Tuning a nanobody against a Thiopseudomonas phosphatase

The target is a TIGR01244 family phosphatase from Thiopseudomonas alkaliphila, possibly a single domain of the protein. The site is built mostly from loops, with a few helical residues alongside. The binder is a nanobody, and both chains are numbered sequentially, without an antibody numbering scheme.

Target sequence: MDIKKISDSFSVVAQLQASDLEAVKAAGFKTLINNRPDAEDEGQPLNDDIAKKAAELDLVFYYLPVISGQVTDEAAAEFEKILAKVEAPVLAFCRSGNRCLCLWSLVNASQNKKPFAELQATAQQAGFDLTNLQARIEQRAGHA

Starting nanobody: EVQLVESGGGLVQAGGSLRLSCVASGILVSKQVIAWYRQPPGNERDWVATIARLVIYYADSVKGRFTVSRDNAKNTLYLQMNSLEPEDTATYYCWDEDYDIWGQGTLVTVSS

This is the structural model for those sequences.
């Protein structure tokens, strides 16, 4: 389990197993968000099994599935609503963490008016690349 | 080096069909999550479809008309486009999630 810190309040990680959630709780996370639709690959745990384990550990849990390649404005708006009402630190996961980071970046571009260069530097430090979102990020930050 | 190359675009009459190819090198299409996008002239790129290992998703605008498939022996992803409409005119791209790479695109023009 290789958790990638994005900010003091938000981290991303690749697909978790239900057994990983004990370590997630021990690391101090308060909220877990699953951005991966069920049934993408063999050996992928069901969302309901992860949700059940999260409930057993008193982790706040949200399921917001996002199709790879389709990080929509509607999904970003829903992600923003979740972030506004939950306790930090938040951990989000999908297949690799990429979808989670894209959602976070769109929210932060508009909400905090962060420029693309700042968000891209953060993403690259965590091993991701936001180049394909550049136009959308710039529009949201008011730099388009 | 990881590379995606689209081909198969061209001019087609409304109601016609085309099959696009996305040939991969440096990765195995059987193990990847790959998406098709299209960029209509003067517009932003639109998502068309995503193929993961166990599931395929389609945009509502193409559902029932477009089909994605793999040929693992040729390391190629296909987009079969049927019942084409002028609104389907665009440059079509494939995209690999893991490497975050795009092909060069292939132009489809649907005339009325």
């Amino acid at each position: 389990m290789d958790i990638k810190k994005i900010s003091d309040s938000f981290s991303v990680v690749a697909q978790l197993q239900a057994s990983d959630l004990e370590a997630v709780k021990a690391a101090g996370f308060k909220t877990l968000i699953n951005n991966r639709p069920d049934a993408e690959d063999e050996g992928q745990p069901l969302n309901d099994d992860i949700a059940k384990k999260a409930a057993e550990l008193d982790l706040v849990f949200y399921y917001l599935p996002v199709i790879s390649g389709q990080v929509t404005d509607e999904a970003a708006a829903e992600f923003e609503k979740i972030l506004a009402k939950v306790e930090a630190p938040v951990l989000a996961f999908c297949r690799s963490g990429n979808r989670c980071l894209c959602l976070w970046s769109l929210v932060n571009a508009s909400q905090n008016k962060k420029p693309f260069a700042e968000l891209q530097a953060t993403a690259q430090q965590a091993g991701f690349d936001l180049t394909n979102l550049q136009a959308r990020i710039e529009q949201r930050a008011g730099h388009a | 080096e990881v590379q995606l190359v689209e081909s198969g675009g061209g001019l087609v009459q409304a109601g016609g069909s085309l099959r696009l190819s996305c040939v991969a090198s440096g990765i195995l299409v059987s193990k990847q999550v790959i998406a098709w996008y299209r960029q209509p002239p003067g517009n932003e790129r639109d998502w068309v479809a995503t193929i993961a290992r166990l599931v395929i998703y389609y945009a509502d605008s193409v559902k029932g008309r477009f089909t994605v498939s793999r040929d693992n022996a040729k390391n190629t992803l296909y987009l079969q486009m049927n019942s084409l409409e002028p609104e389907d005119t665009a440059t079509y791209y494939c995209w690999d999630e893991d490497y975050d790479i795009w092909g060069q695109g292939t132009l489809v023009t649907v005339s009325s």

In the starting model, the binder's CDR2 lay along an acidic target loop, A39 to E42, and reached target I67 and S68. Framework aromatics covered the stretch from I67 to Q70, while CDR3 faced target R95, R99 and D129. All structures and effects on binding described here were computed, not measured. Each variant was made from the best design up to that point, called the reference, and compared with it.

1. Y57F, in CDR2, was predicted to weaken binding. The tyrosine had packed against target I67, and phenylalanine kept that contact and added target P37. Elsewhere, binder V33 came away from target R95. The missing hydroxyl had no hydrogen bond to the target, so the local contacts do not explain the result.

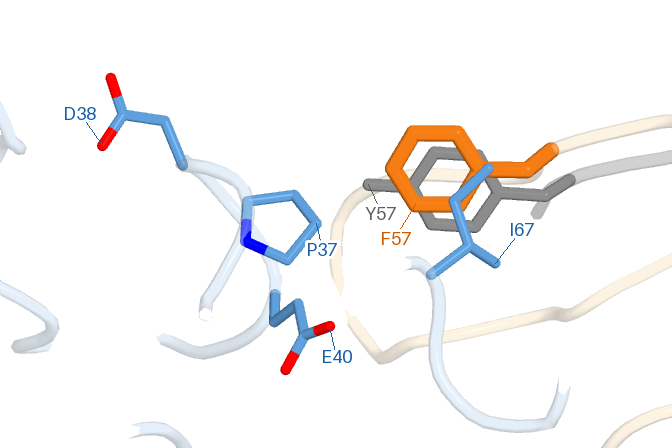
Y57F near target P37, D38, E40 and I67, with the old side chain in gray, the new one in orange and target residues in blue. These views use one predicted model apiece and draw its polar contacts as dashes; the text goes by what most predictions agree on, which may be fewer bonds.

2. The CDR3 substitution E97D was predicted to be neutral, and the reference stayed. Glutamate had hydrogen-bonded to target S68 and formed salt bridges with target R95 and R99. The shorter aspartate retained S68 and R99, which apparently sufficed. In CDR2, R53 gained packing on target E42, while L54 lost its contacts with target E40 and D41.

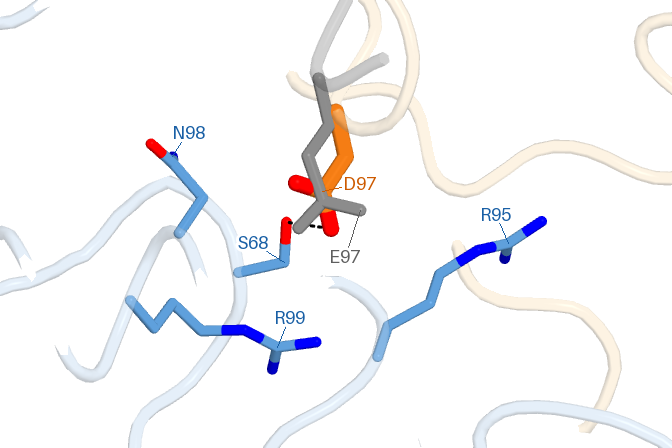
E97D with target S68, R95, N98 and R99.

3. At the same position, E97S was predicted to be deleterious. The nanobody could no longer be placed on the target with confidence. Since aspartate had been tolerated, the likely requirement is a negative charge next to the target's arginines, which serine cannot supply.

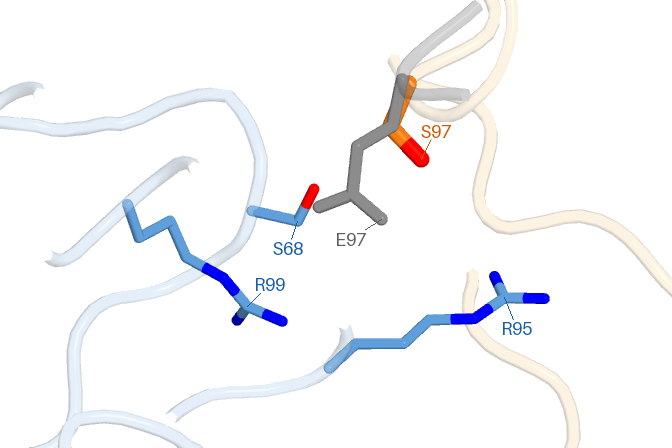
E97S with target S68, R95 and R99.

4. L54K, in CDR2, was predicted to weaken binding. Leucine had lain against target A39 through E42, making a backbone-to-backbone hydrogen bond with E40. Lysine might seem a natural partner for such an acidic loop, but the variant had no reliable binding mode. Nonpolar packing may matter more here than opposite charge.

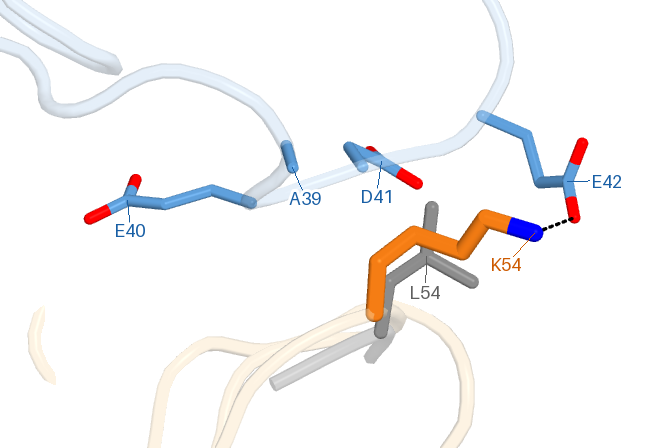
L54K with target A39, E40, D41 and E42.

5. Two CDR2 substitutions together, T50L and A52T, were predicted to be strongly deleterious. T50 had packed on target S68 and hydrogen-bonded to its backbone, whereas A52 only grazed target E40. Leucine cannot make that side-chain bond, and both replacements add bulk. The modelled complex became uncertain, and neither change can be blamed individually.

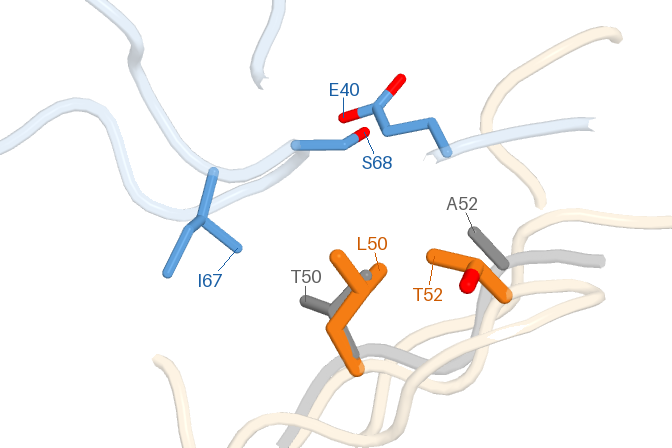
T50L and A52T with target E40, I67 and S68.

6. D98N, in CDR3, was predicted to weaken binding sharply. Binder D98 had formed a salt bridge with target R95, and with asparagine no dependable placement emerged. Because the substitution removes the charge while preserving size and shape, it points to that ion pair as an anchor.

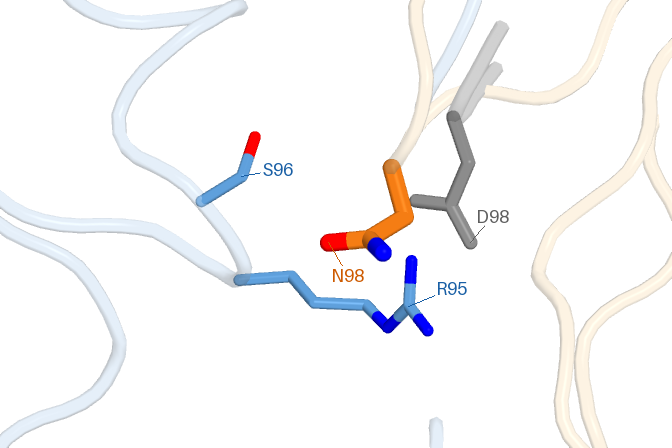
D98N with target R95 and S96.

7. Binding was predicted to weaken with L54S. Serine offers little of the surface that leucine had laid against target A39 to E42, and the nanobody's position was again unresolved. As with lysine, a polar side chain seemed a poor stand-in.

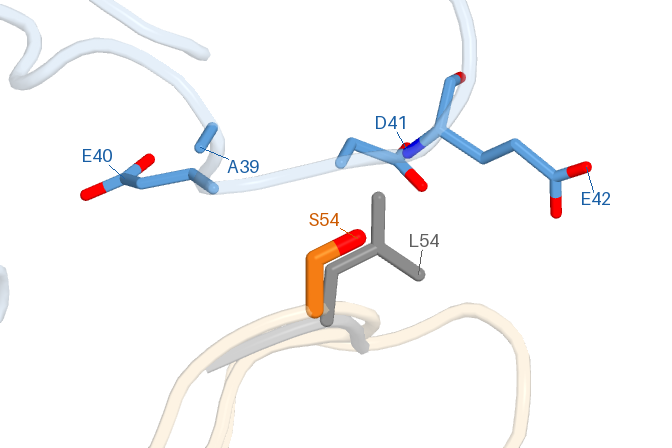
L54S with target A39, E40, D41 and E42.

8. L54I was predicted to be deleterious. Isoleucine still packed on target A39, D41 and E42, but lost both the packing and the backbone bond at E40. Branching closer to the backbone may fit this loop less well, suggesting that shape matters along with hydrophobicity. The lost contacts are an incomplete explanation, since they also vanished in the neutral E97D variant.

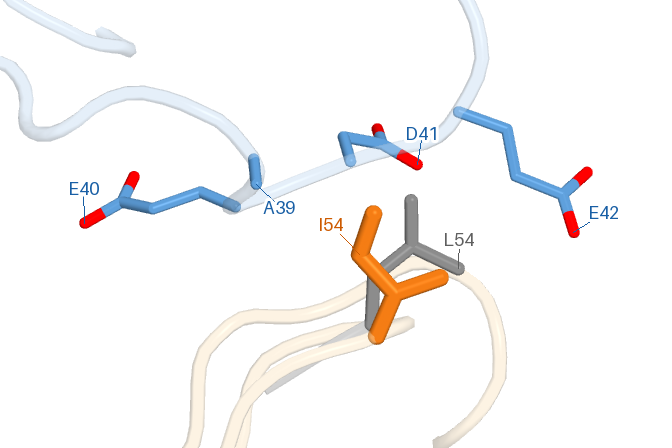
L54I with target A39, E40, D41 and E42.

9. T50Y was predicted to weaken binding greatly. Exchanging the small threonine at target S68 for an aromatic ring left no trustworthy model of the complex. Both variants with a larger residue here fared badly, consistent with a tight space that suits a short hydrogen-bonding side chain.

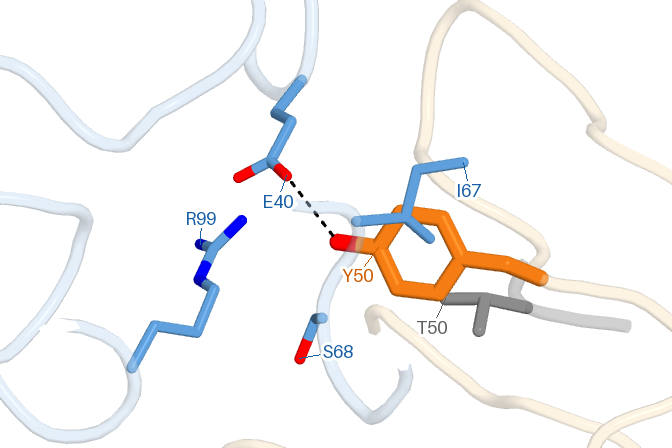
T50Y with target E40, I67, S68 and R99.

10. D100Y, in CDR3, was predicted to strengthen binding greatly, and the variant became the reference. The aspartate had sat close to target D129, placing two negative charges together. Tyrosine instead hydrogen-bonded to target N98 and packed on N98, F128 and D129. The gain probably came from both relieving repulsion and covering this patch with a broad ring.

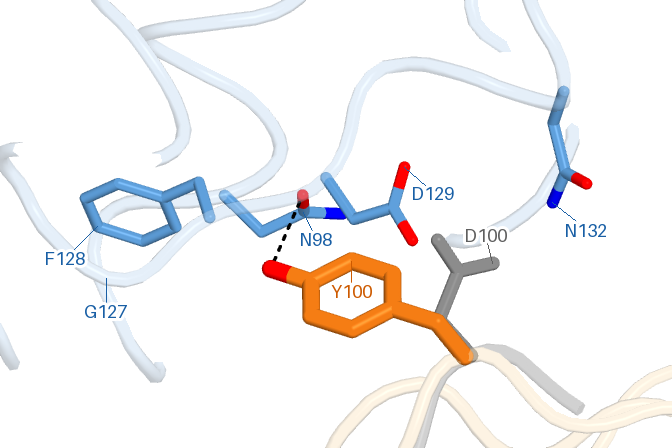
D100Y with target N98, G127, F128, D129 and N132.

11. The CDR2 pair R53Q and V55A was predicted to be beneficial, and both were carried forward. Glutamine kept the arginine's backbone bond to target E40 and its packing on D41. It gave up the salt bridge to D41 but added hydrogen bonds involving its own backbone with D41 and its side chain with the E42 backbone. Valine had packed on target E40, whereas alanine only brushed A39 and E40, and binder W95 eased off target G69. The loops may have fitted together better, though the credit cannot be divided.

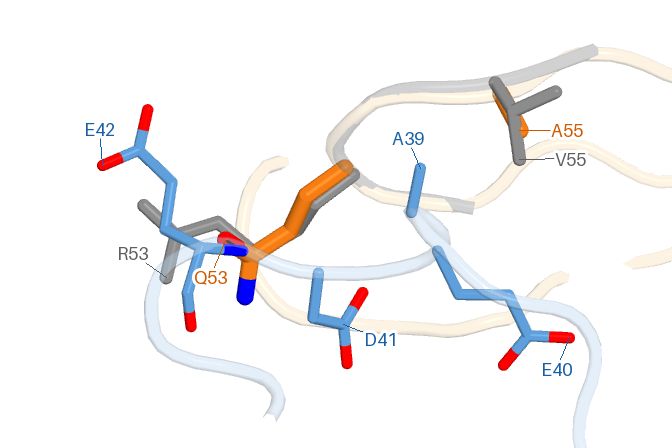
R53Q and V55A with target A39, E40, D41 and E42.

12. Q53K was predicted to leave binding about the same, so glutamine stayed. Lysine preserved the backbone bond to target E40 and the packing on D41, trading the other hydrogen bonds for a salt bridge to target E42. The exchange appeared even, suggesting that positive charge is tolerated here but not required.

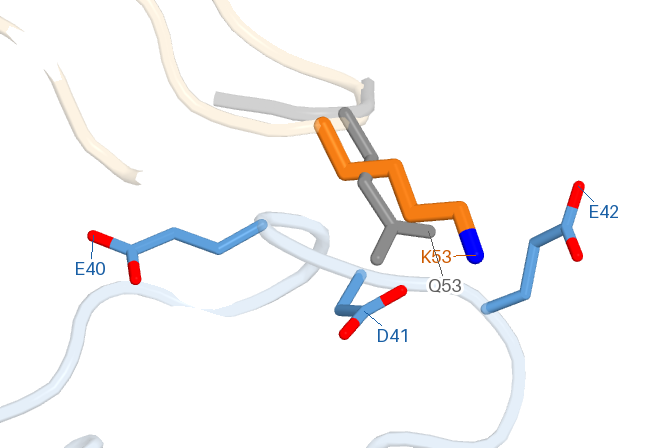
Q53K with target E40, D41 and E42.

13. For Y57W, the predicted effect was neutral, and tyrosine was retained. Tryptophan kept the contact with target I67 and spread onto P37 and E40. As with phenylalanine, touching more of the target brought no benefit. Tyrosine and tryptophan both carry a polar group that phenylalanine lacks, but the contacts show no role for it.

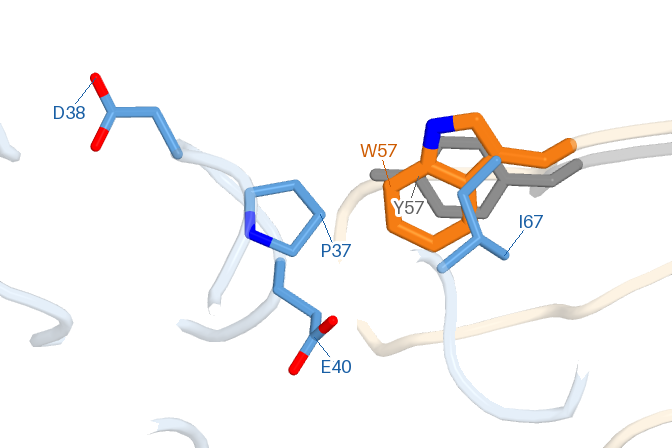
Y57W with target P37, D38, E40 and I67.

14. W95L, in CDR3, was predicted to be strongly deleterious. The tryptophan had only skimmed target S68, G69, N98 and N132, and leucine made no consistent target contact. Binder Y37 also lost its hydrogen bond and packing at target G69, and binder T50 left target I67, although binder E44 gained a contact with target A135. The large ring probably supports neighboring binder residues, a role its light target contacts would conceal.

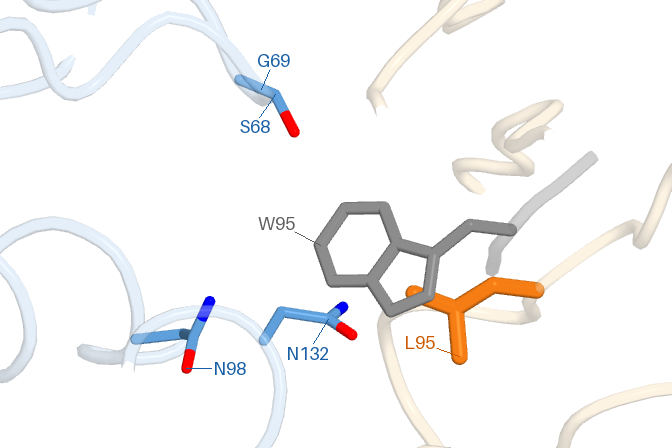
W95L with target S68, G69, N98 and N132.

15. A52N, in CDR2, was predicted to strengthen binding and gave a new reference. Asparagine packed on target E40, as alanine had in the previous reference. The differences lay elsewhere: binder A55 gained a backbone-to-backbone bond with E40, while T50 lost its packing on target I67 and E97 its salt bridge to target R99. Asparagine may have settled CDR2 into a shape that pairs better with the acidic loop.

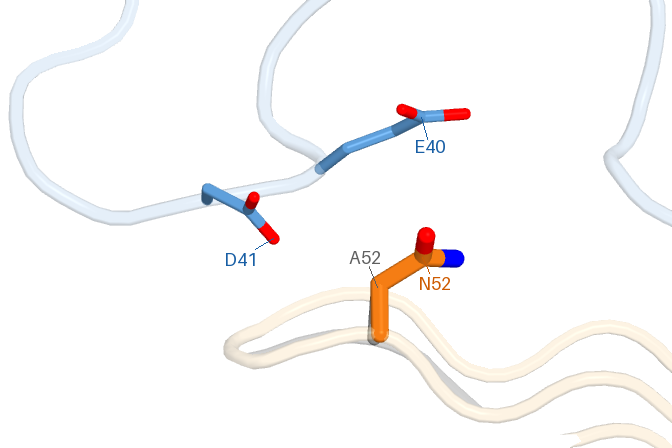
A52N with target E40 and D41.

16. A55V and Y100D, which restored two starting residues, were together predicted to weaken binding. Valine packed on target E40 but lacked alanine's backbone bond. Aspartate hydrogen-bonded to target N98 and the D129 backbone, yet lost tyrosine's packing on N98, F128 and D129. Binder E97 also lost its salt bridge to target R95, and binder W102 its hydrogen bond to target N132, despite new packing by binder E44, L54 and W95. Losing the ring plausibly contributed, but the two effects were not separated.

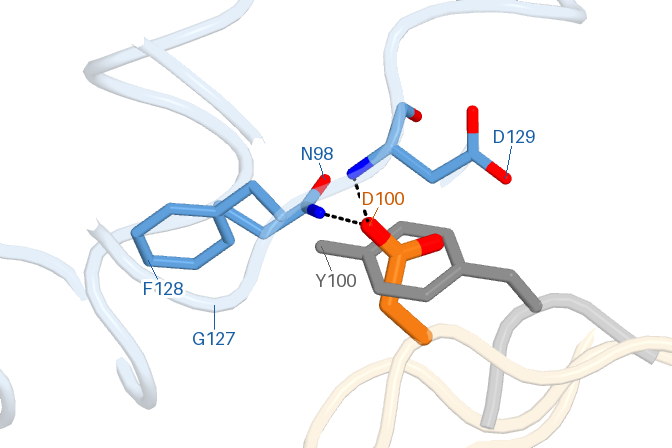
Y100D with target N98, G127, F128 and D129.

The best design was variant 15, carrying A52N, R53Q, V55A and D100Y. Its interface was modelled with confidence, and it was predicted to bind far more strongly than the starting nanobody.

Final nanobody: EVQLVESGGGLVQAGGSLRLSCVASGILVSKQVIAWYRQPPGNERDWVATINQLAIYYADSVKGRFTVSRDNAKNTLYLQMNSLEPEDTATYYCWDEDYYIWGQGTLVTVSS

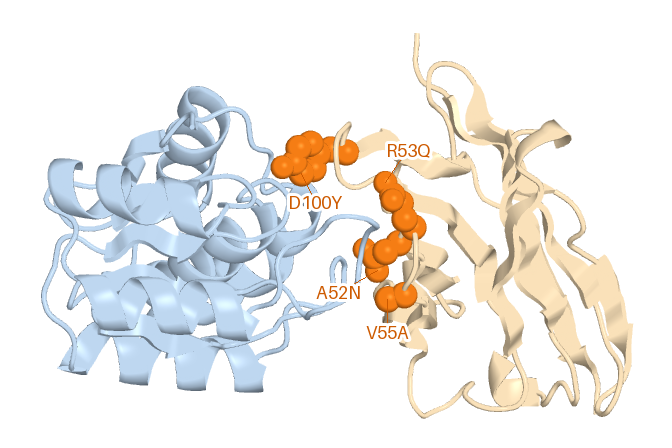
The final complex, with the target in pale blue, the binder in pale orange and side chains that differ from the start as orange spheres.

For this target, the predictions favor a CDR3 with acidic residues at binder positions 97 and 98, facing target R95. Either glutamate or aspartate served at 97, but removing the charge at either position was costly. At binder position 100 they favor tyrosine, which covers target N98, F128 and D129, over an acid beside D129.

Along the target's acidic loop, they favor backbone pairing with E40 over added positive charge. The preferred CDR2 had asparagine at 52, glutamine or lysine at 53, leucine at 54 and alanine at 55, though the alanine was never tested alone. Lysine, serine and even isoleucine are best avoided at 54.

Around target I67 to Q70, the predictions favor a small threonine at binder position 50, tyrosine or tryptophan rather than phenylalanine at 57, and tryptophan at 95. Framework Y37 and W47 also covered this stretch, but were never varied. The changes to avoid most are added bulk at binder position 50, loss of the charge at 98 and loss of the large ring at 95.